Engineer: The target is mycothiol acetyltransferase from Grimontia, possibly just one domain of it. What is the site like?

Target: MNVLVRNASLQDVSNIAQIHVDAWIQTYEGLIPEDYIKAQTLEKREALWRKIISKNLAHVLVAEQNHSLIGFASFGQDVDSPTPNSYELTSIYLLPQATGRGVGKALYSECEKRLQHLQAESVSLWVLDTNHRAINFYNKLGFEATGKSNKERSGNITLNDLEMVKRLDIS

Starting nanobody: QVQLQESGGGLVQPGGSLRLSCAASGSVSRHDDMGWYRQAPGKQREPVAISDAFGDPTYAEPVKGRFTISRDNAQNKVYLQMNSLKPEDTAVYYCWLENPYTGRSSWGQGTQVTVSS

This is the structural model for those sequences.
């Protein structure tokens, strides 16, 4: 495995946005209504990531192989949490062809190193309850369900996100 | 689930002011965009003012310079200060939030604003 994980820059915005669109289609086809998936356009993703990166609003890492981006992750401090030093993993996505090769683990491992350096005591995330592949991936990384969930209606179906948390050692 | 409750609507004369308030409860995310939409009779719901997840405000052109959005993240509230009101501002005003990473949204039940002389 010859994957480089590094900080994102503005030059990465278009590639990050494209990975976000493509990974969302692969991940949520059959789980979320197609019109909701399509409403998350490349233009929306570019605007989001350009703002985040240009204003340094979250930590964004990219995974690079053979001079091409194959994945990205983002995390930030959860300033509204009553628990101090709580962080949230807001995104972790890979191109379809990069899955199953340890790239997700490598990307998360670098995120965790950064979180430990930032003195994070925990990192949380939200995952669609029917996304069993992602839940299994997070379990293997040491995340555990907290029992908290969030339901919302999306057209004629109900979507339910589960909270998962990992406690981190402080060095 | 997020619940949104608006207040502060009412009847006002042209040139007057109103302040709308919205309290969000439940599973509110710090990443949510929050703001206000409105719907006049016989028209489609349209955005009025949005405070994005990062604190940057955006306003519809007809309200720029007259309306000010503000946000209290500690109390999960969003406010709309509406000055120099015009009859064209008459509408039901809806509080709204949306997670920009997922596109999932919630709506309040609306509060009526009527500007009439």
């Amino acid at each position: 495995m010859n994957v480089l994980v590094r900080n994102a820059s503005l030059q990465d915005v278009s590639n990050i946005a494209q990975i976000h669109v493509d990974a969302w289609i692969q991940t949520y086809e059959g789980l979320i209504p197609e019109d909701y998936i399509k409403a998350q356009t490349l233009e929306k993703r570019e605007a989001l990531w350009r703002k985040i990166i240009s204003k340094n609003l979250a930590h964004v890492l990219v995974a690079e192989q053979n001079h091409s981006l194959i994945g990205f992750a983002s995390f930030g401090q959860d300033v509204d949490s009553p628990t101090p030093n709580s962080y949230e993993l807001t995104s972790i996505y890979l191109l379809p062809q990069a899955t199953g090769r340890g790239v997700g683990k490598a990307l998360y491992s670098e995120c965790e190193k950064r979180l430990q350096h930032l003195q994070a005591e925990s990192v949380s995330l939200w995952v669609l309850d029917t996304n069993h592949r992602a839940i299994n991936f997070y379990n293997k990384l040491g995340f555990e369900a907290t029992g908290k969930s969030n339901k919302e209606r999306s057209g004629n179906i109900t979507l339910n996100d589960l909270e998962m948390v990992k406690r981190l050692d402080i060095s | 689930q997020v619940q949104l409750q608006e207040s502060g609507g009412g009847l006002v004369q042209p040139g007057g002011s109103l302040r709308l308030s919205c309290a969000a409860s439940g599973s509110v995310s710090r990443h949510d965009d929050m703001g206000w939409y409105r719907q006049a009779p016989g028209k489609q719901r349209e955005p009025v003012a949005i405070s994005d997840a990062f604190g940057d405000p955006t306003y519809a052109e007809p309200v720029k310079g007259r309306f000010t959005i503000s946000r209290d993240n500690a109390q999960n509230k969003v406010y709309l200060q509406m000055n120099s009101l015009k009859p064209e501002d008459t509408a039901v005003y809806y509080c709204w939030l949306e997670n920009p990473y997922t596109g999932r949204s919630s709506w309040g039940q609306g509060t009526q604003v009527t500007v009439s002389s």

Analyst: It spans helices, strands and loops, mixing greasy side chains such as L48, I52 and W126 with charged ones such as K51 and D161. All structures and outcomes here are computed, with none tested by experiment. Numbering runs sequentially along each chain, without an antibody scheme.

Engineer: The first design mutates R to N at binder position 104, in CDR3. The arginine lies against target E152 and L159 and forms a salt bridge with D161. What happens?

Analyst: It is predicted to impair binding, and no reliable pose emerges. Asparagine probably lacks the reach and charge to pair with D161. The start remains the parent, the best design so far, on which each mutation is made.

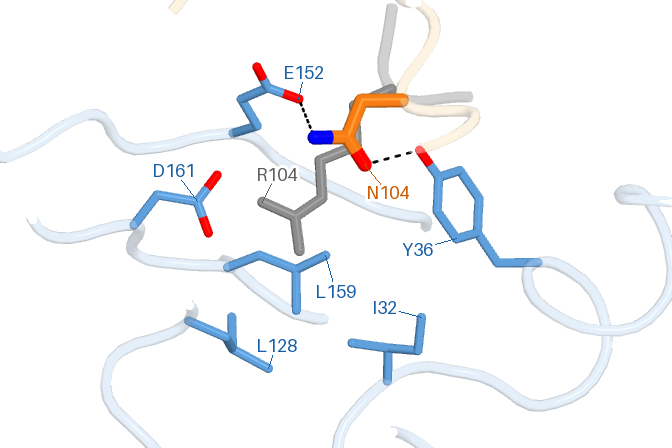
Binder R104N near target E152, L159 and D161, with the old side chain gray, the new one orange and target residues blue. In every panel, a dashed line is a polar contact in that particular model; some don't hold up in repeat predictions, and the text doesn't count them.

Engineer: What about P to I at position 100 in CDR3, where proline touches target L48?

Analyst: The modelled interface improves greatly, making this the parent. I100 keeps the L48 contact and its backbone hydrogen-bonds to target R45, while binder Y101 gives up its own R45 bond and L48 contact. Isoleucine may suit this greasy spot while freeing the backbone from proline's ring.

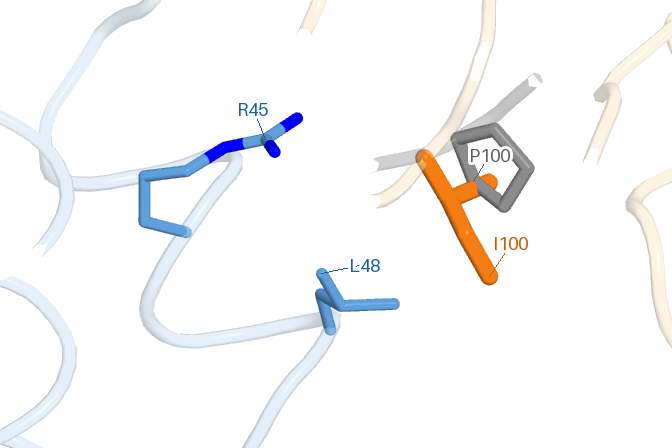
Binder P100I beside target R45 and L48.

Engineer: Next, D to W at position 52 in CDR2, and E to S at 98 in CDR3. D52 pairs with target K51; E98 pairs with K44 and hydrogen-bonds to Q40.

Analyst: That scores far below the parent, with no dependable pose. Removing both acidic partners of the lysines is a plausible cause, though neither mutation is tested alone.

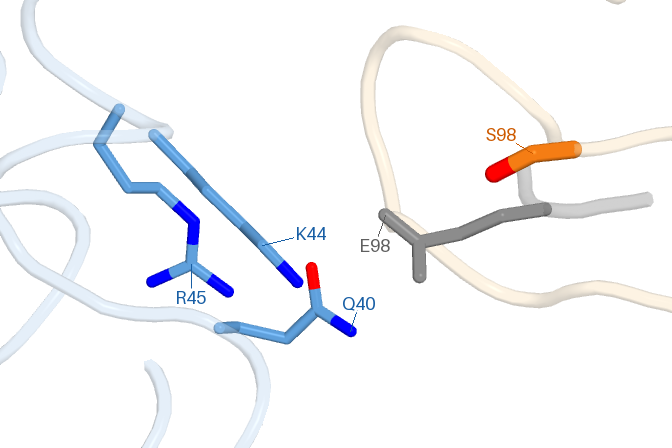
Binder E98S near target Q40, K44 and R45.

Engineer: And S to R at position 27 in CDR1, with I to V at 100? S27 hydrogen-bonds to target N150, and I100 meets L48 and R45.

Analyst: The pair is predicted to be deleterious. V100 keeps isoleucine's contacts, while R27 rests against target W126 and N150 without the hydrogen bond. Binder G103 also loses a bond to target Q40. Either mutation could be responsible.

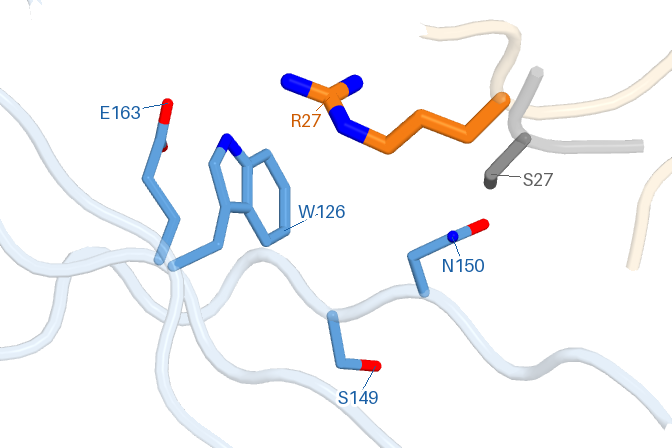
Binder S27R near target W126, S149 and N150.

Engineer: In CDR3, take T to L at position 102 and S to H at 105. T102 only grazes target W24 and Y28, as S105 does Y36 and R153.

Analyst: This is computed to be favorable and becomes the parent. L102 settles against target W126, while H105 meets Y36 and bonds to E152 through its own backbone. The larger side chains probably fill unused space beside aromatic rings, though the credit is shared.

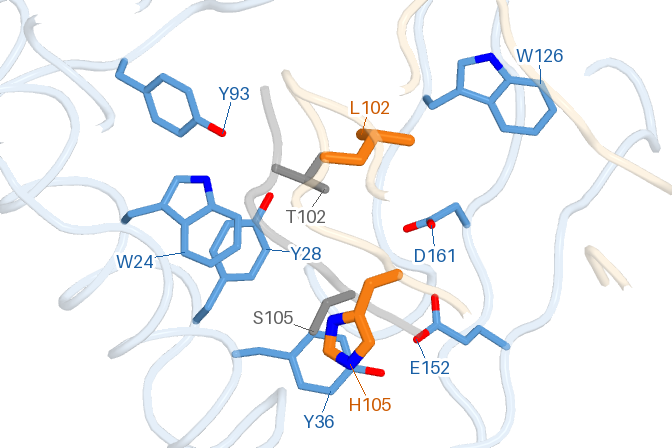
Binder T102L and S105H among target W24, Y36, W126 and E152.

Engineer: What of F to Q at position 54 in CDR2, with Y to F at 101 in CDR3? F54 covers target K51, I52 and L57; Y101 contacts I52 and T90.

Analyst: The modelled interface deteriorates sharply. Q54 retains only L57. F101 keeps tyrosine's contacts and adds W49, but CDR1 loses hydrogen bonds to target N150, D80 and E88. Losing the ring at 54, the hydroxyl at 101, or both may explain it.

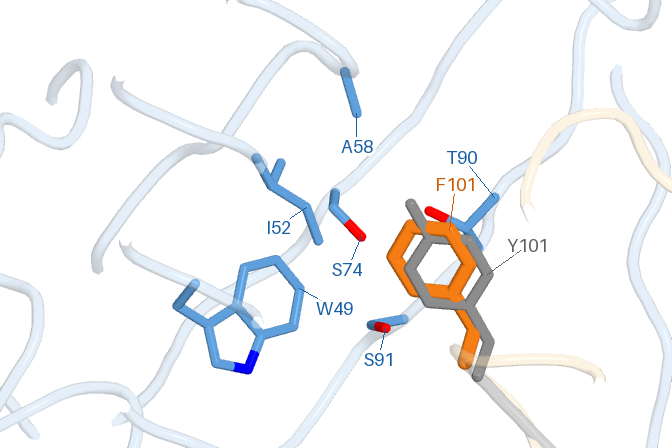
Binder Y101F near target W49, I52 and T90.

Engineer: Now S to Q at position 27, the serine bonded to target N150, and G to H at 103 in CDR3, where glycine skims W24, Y36 and Q40.

Analyst: It scores below the parent. Q27 bonds to the backbone of target S149 and N150, and H103 touches W24 and bonds to Q40 and R45. Binder E98, however, loses its salt bridge to target K44, which may outweigh those additions.

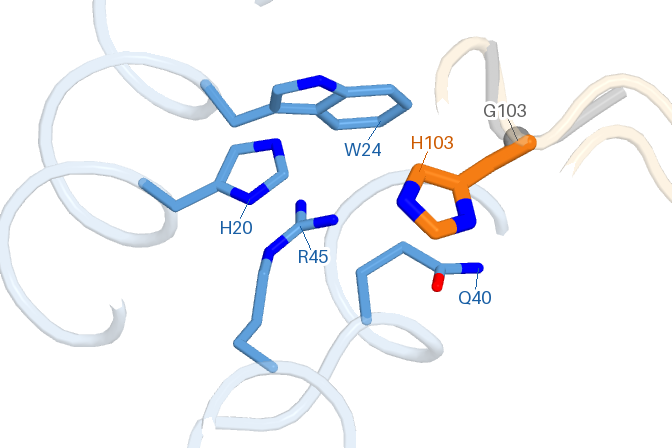
Binder G103H near target W24, Q40 and R45.

Engineer: Suppose we mutate L to S at position 102 and H to S at 105, which contact target W126 and Y36 respectively, with H105 also bonded to E152.

Analyst: That is predicted to impair binding. Both serines make only glancing contact, and new salt bridges elsewhere don't compensate. This supports the idea that bulk helps at one or both positions.

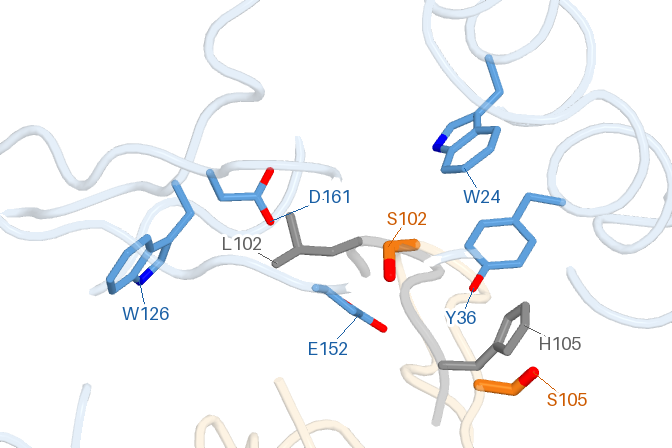
Binder L102S and H105S near target Y36, W126 and E152.

Engineer: How about F to M at position 54 alone, where the ring meets target K51, I52 and L57?

Analyst: It is computed to be strongly unfavorable. M54 reaches K51 and L57 but misses I52. Being hydrophobic seems insufficient here; a broad, flat ring probably covers this patch better than a flexible chain.

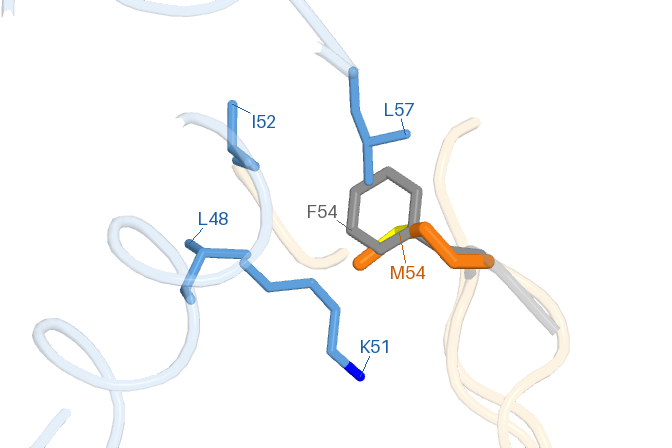
Binder F54M beside target K51, I52 and L57.

Engineer: Then S to T at position 29 in CDR1, and L to I at 102? S29 brushes target D80, and L102 leans on W126.

Analyst: The modelled interface deteriorates, so the parent stays. T29 has no lasting contact, and I102 leaves W126, only grazing W24 and D161. Branching nearer the backbone may fit poorly at either position.

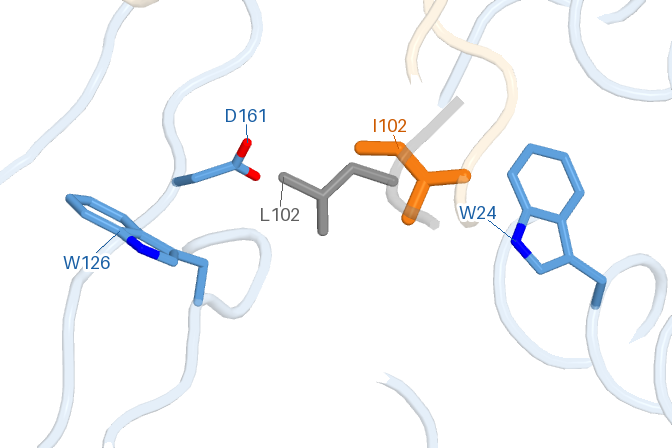
Binder L102I near target W24, W126 and D161.

Engineer: Consider I to F at position 100, against target L48, with R to I at 104, which contacts E152, L159 and D161.

Analyst: These are predicted to be highly deleterious, and the nanobody cannot be placed with confidence. Isoleucine cannot form the D161 salt bridge, and phenylalanine may crowd L48, but the effects can't be separated.

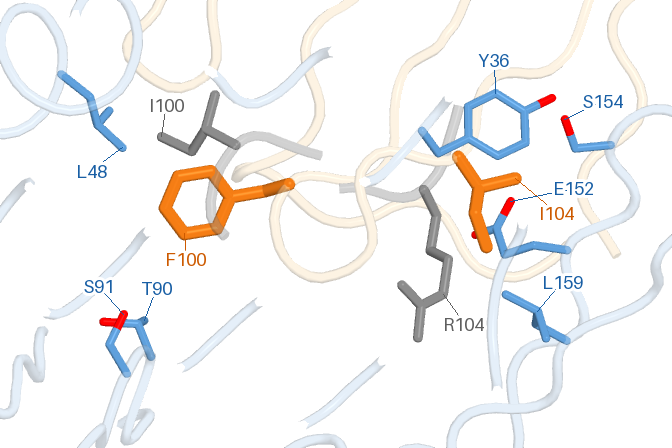
Binder R104I and I100F near target L48, E152 and L159.

Engineer: What about I to Q at position 100 and H to Y at 105? The old residues touch target L48 and Y36, and H105 bonds to E152.

Analyst: This scores far below the parent. Q100 still meets L48 and Y105 still meets Y36, but the backbone bond to E152 disappears. That loss, or a polar amide against leucine, could account for it.

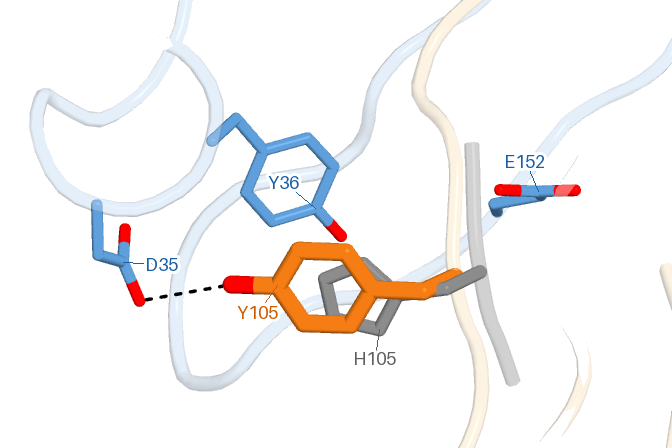
Binder H105Y near target D35, Y36 and E152.

Engineer: Next, F to W at position 54, over target K51, I52 and L57, and G to N at 103, which skims W24, Y36 and Q40.

Analyst: The combination is predicted to improve binding and becomes the parent. W54 keeps phenylalanine's partners with a larger ring. N103 touches W24 and hydrogen-bonds to Q40 and R45, although binder D56 lets go of target K55, and E98 of Q40. Histidine made similar contacts at 103 in a design that scored below its parent, so those bonds alone don't explain the gain.

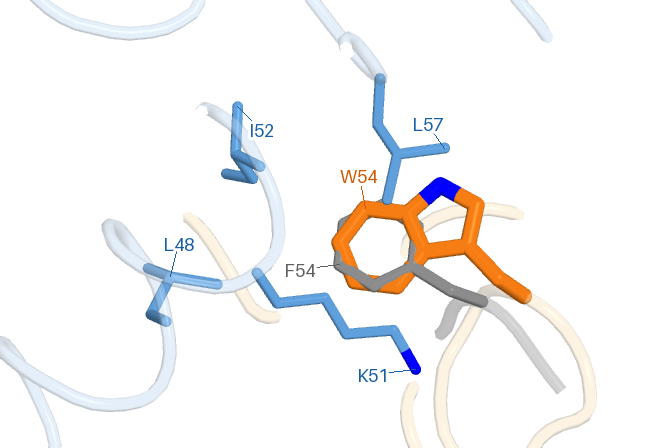
Binder F54W beside target K51, I52 and L57.

Engineer: And Y to L at position 101, with N back to G at 103? Y101 contacts target I52 and T90; N103 engages W24, Q40 and R45.

Analyst: That is computed to be very unfavorable, with no trustworthy pose. Earlier parents dock with glycine at 103, so losing tyrosine is the likelier cause, though it isn't isolated.

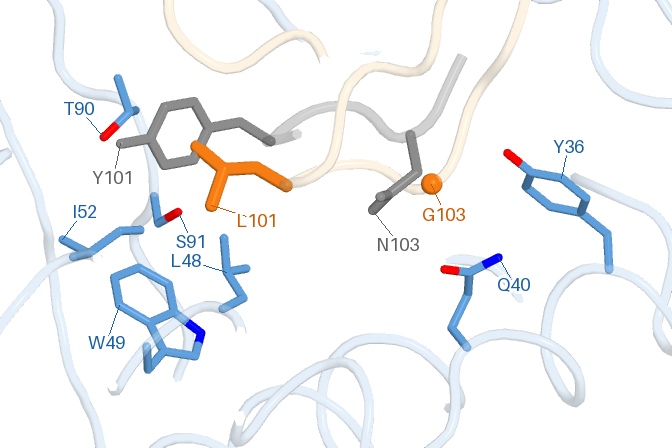
Binder Y101L and N103G near target Q40, I52 and T90.

Engineer: What does S to R at position 27 do by itself? The serine hydrogen-bonds to target N150.

Analyst: It is predicted to be deleterious. R27 finds no stable partner, and binder S29 and R30 lose their bonds to target D80. The long side chain may shift CDR1.

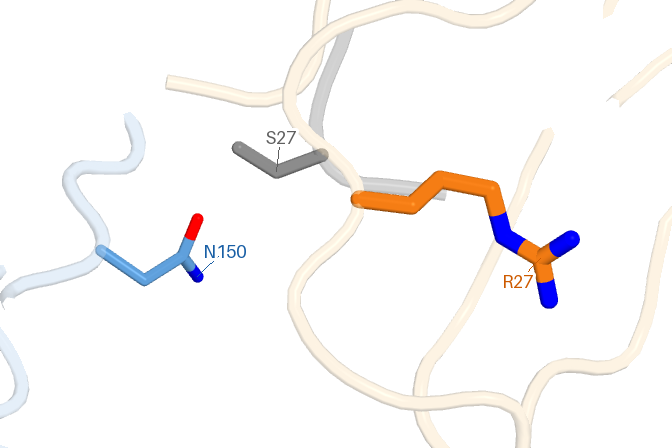
Binder S27R near target N150.

Engineer: And D to I at position 56 in CDR2, where aspartate pairs with target K51?

Analyst: The modelled interface deteriorates markedly. I56 merely brushes K55, and binder L102 loses target W126. A greasy side chain is probably a poor substitute for an acid beside these lysines.

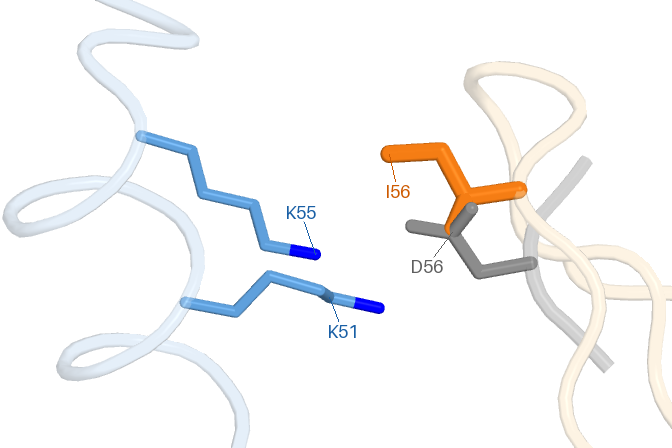
Binder D56I near target K51 and K55.

Engineer: Which design is best overall?

Analyst: The one carrying F to W at 54, P to I at 100, T to L at 102, G to N at 103 and S to H at 105. It scores far above the start, with a confidently predicted interface.

Final nanobody: QVQLQESGGGLVQPGGSLRLSCAASGSVSRHDDMGWYRQAPGKQREPVAISDAWGDPTYAEPVKGRFTISRDNAQNKVYLQMNSLKPEDTAVYYCWLENIYLNRHSWGQGTQVTVSS

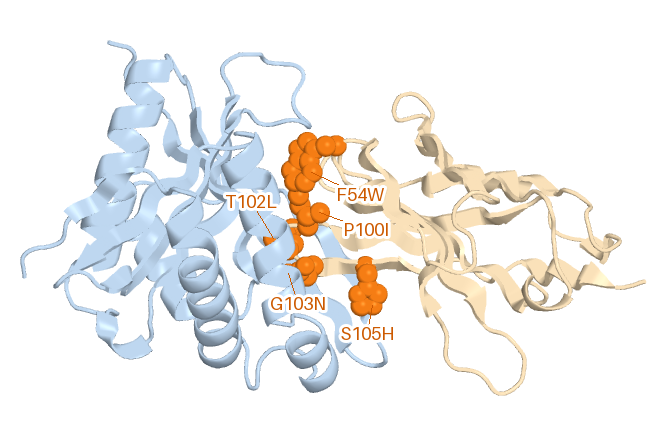
The whole final complex, with the target pale blue, the binder pale orange and side chains that differ from the start as orange spheres.

Engineer: So what does this target want from a binder?

Analyst: The predictions favor an aromatic ring at binder position 54 over target K51, I52 and L57, and isoleucine at 100 against L48. They favor complementary charges: binder D56 with target K51, and R104 with D161. In CDR1, small S27 suits target N150.

From paired mutations, and so less certainly, they favor acids at binder positions 52 and 98 facing target K51 and K44, Y101 against I52 and T90, L102 against W126, N103 beside Q40 and R45, and H105 against Y36. They disfavor removing those charges, a flexible chain at 54, arginine at 27, and shrinking 102 and 105 together.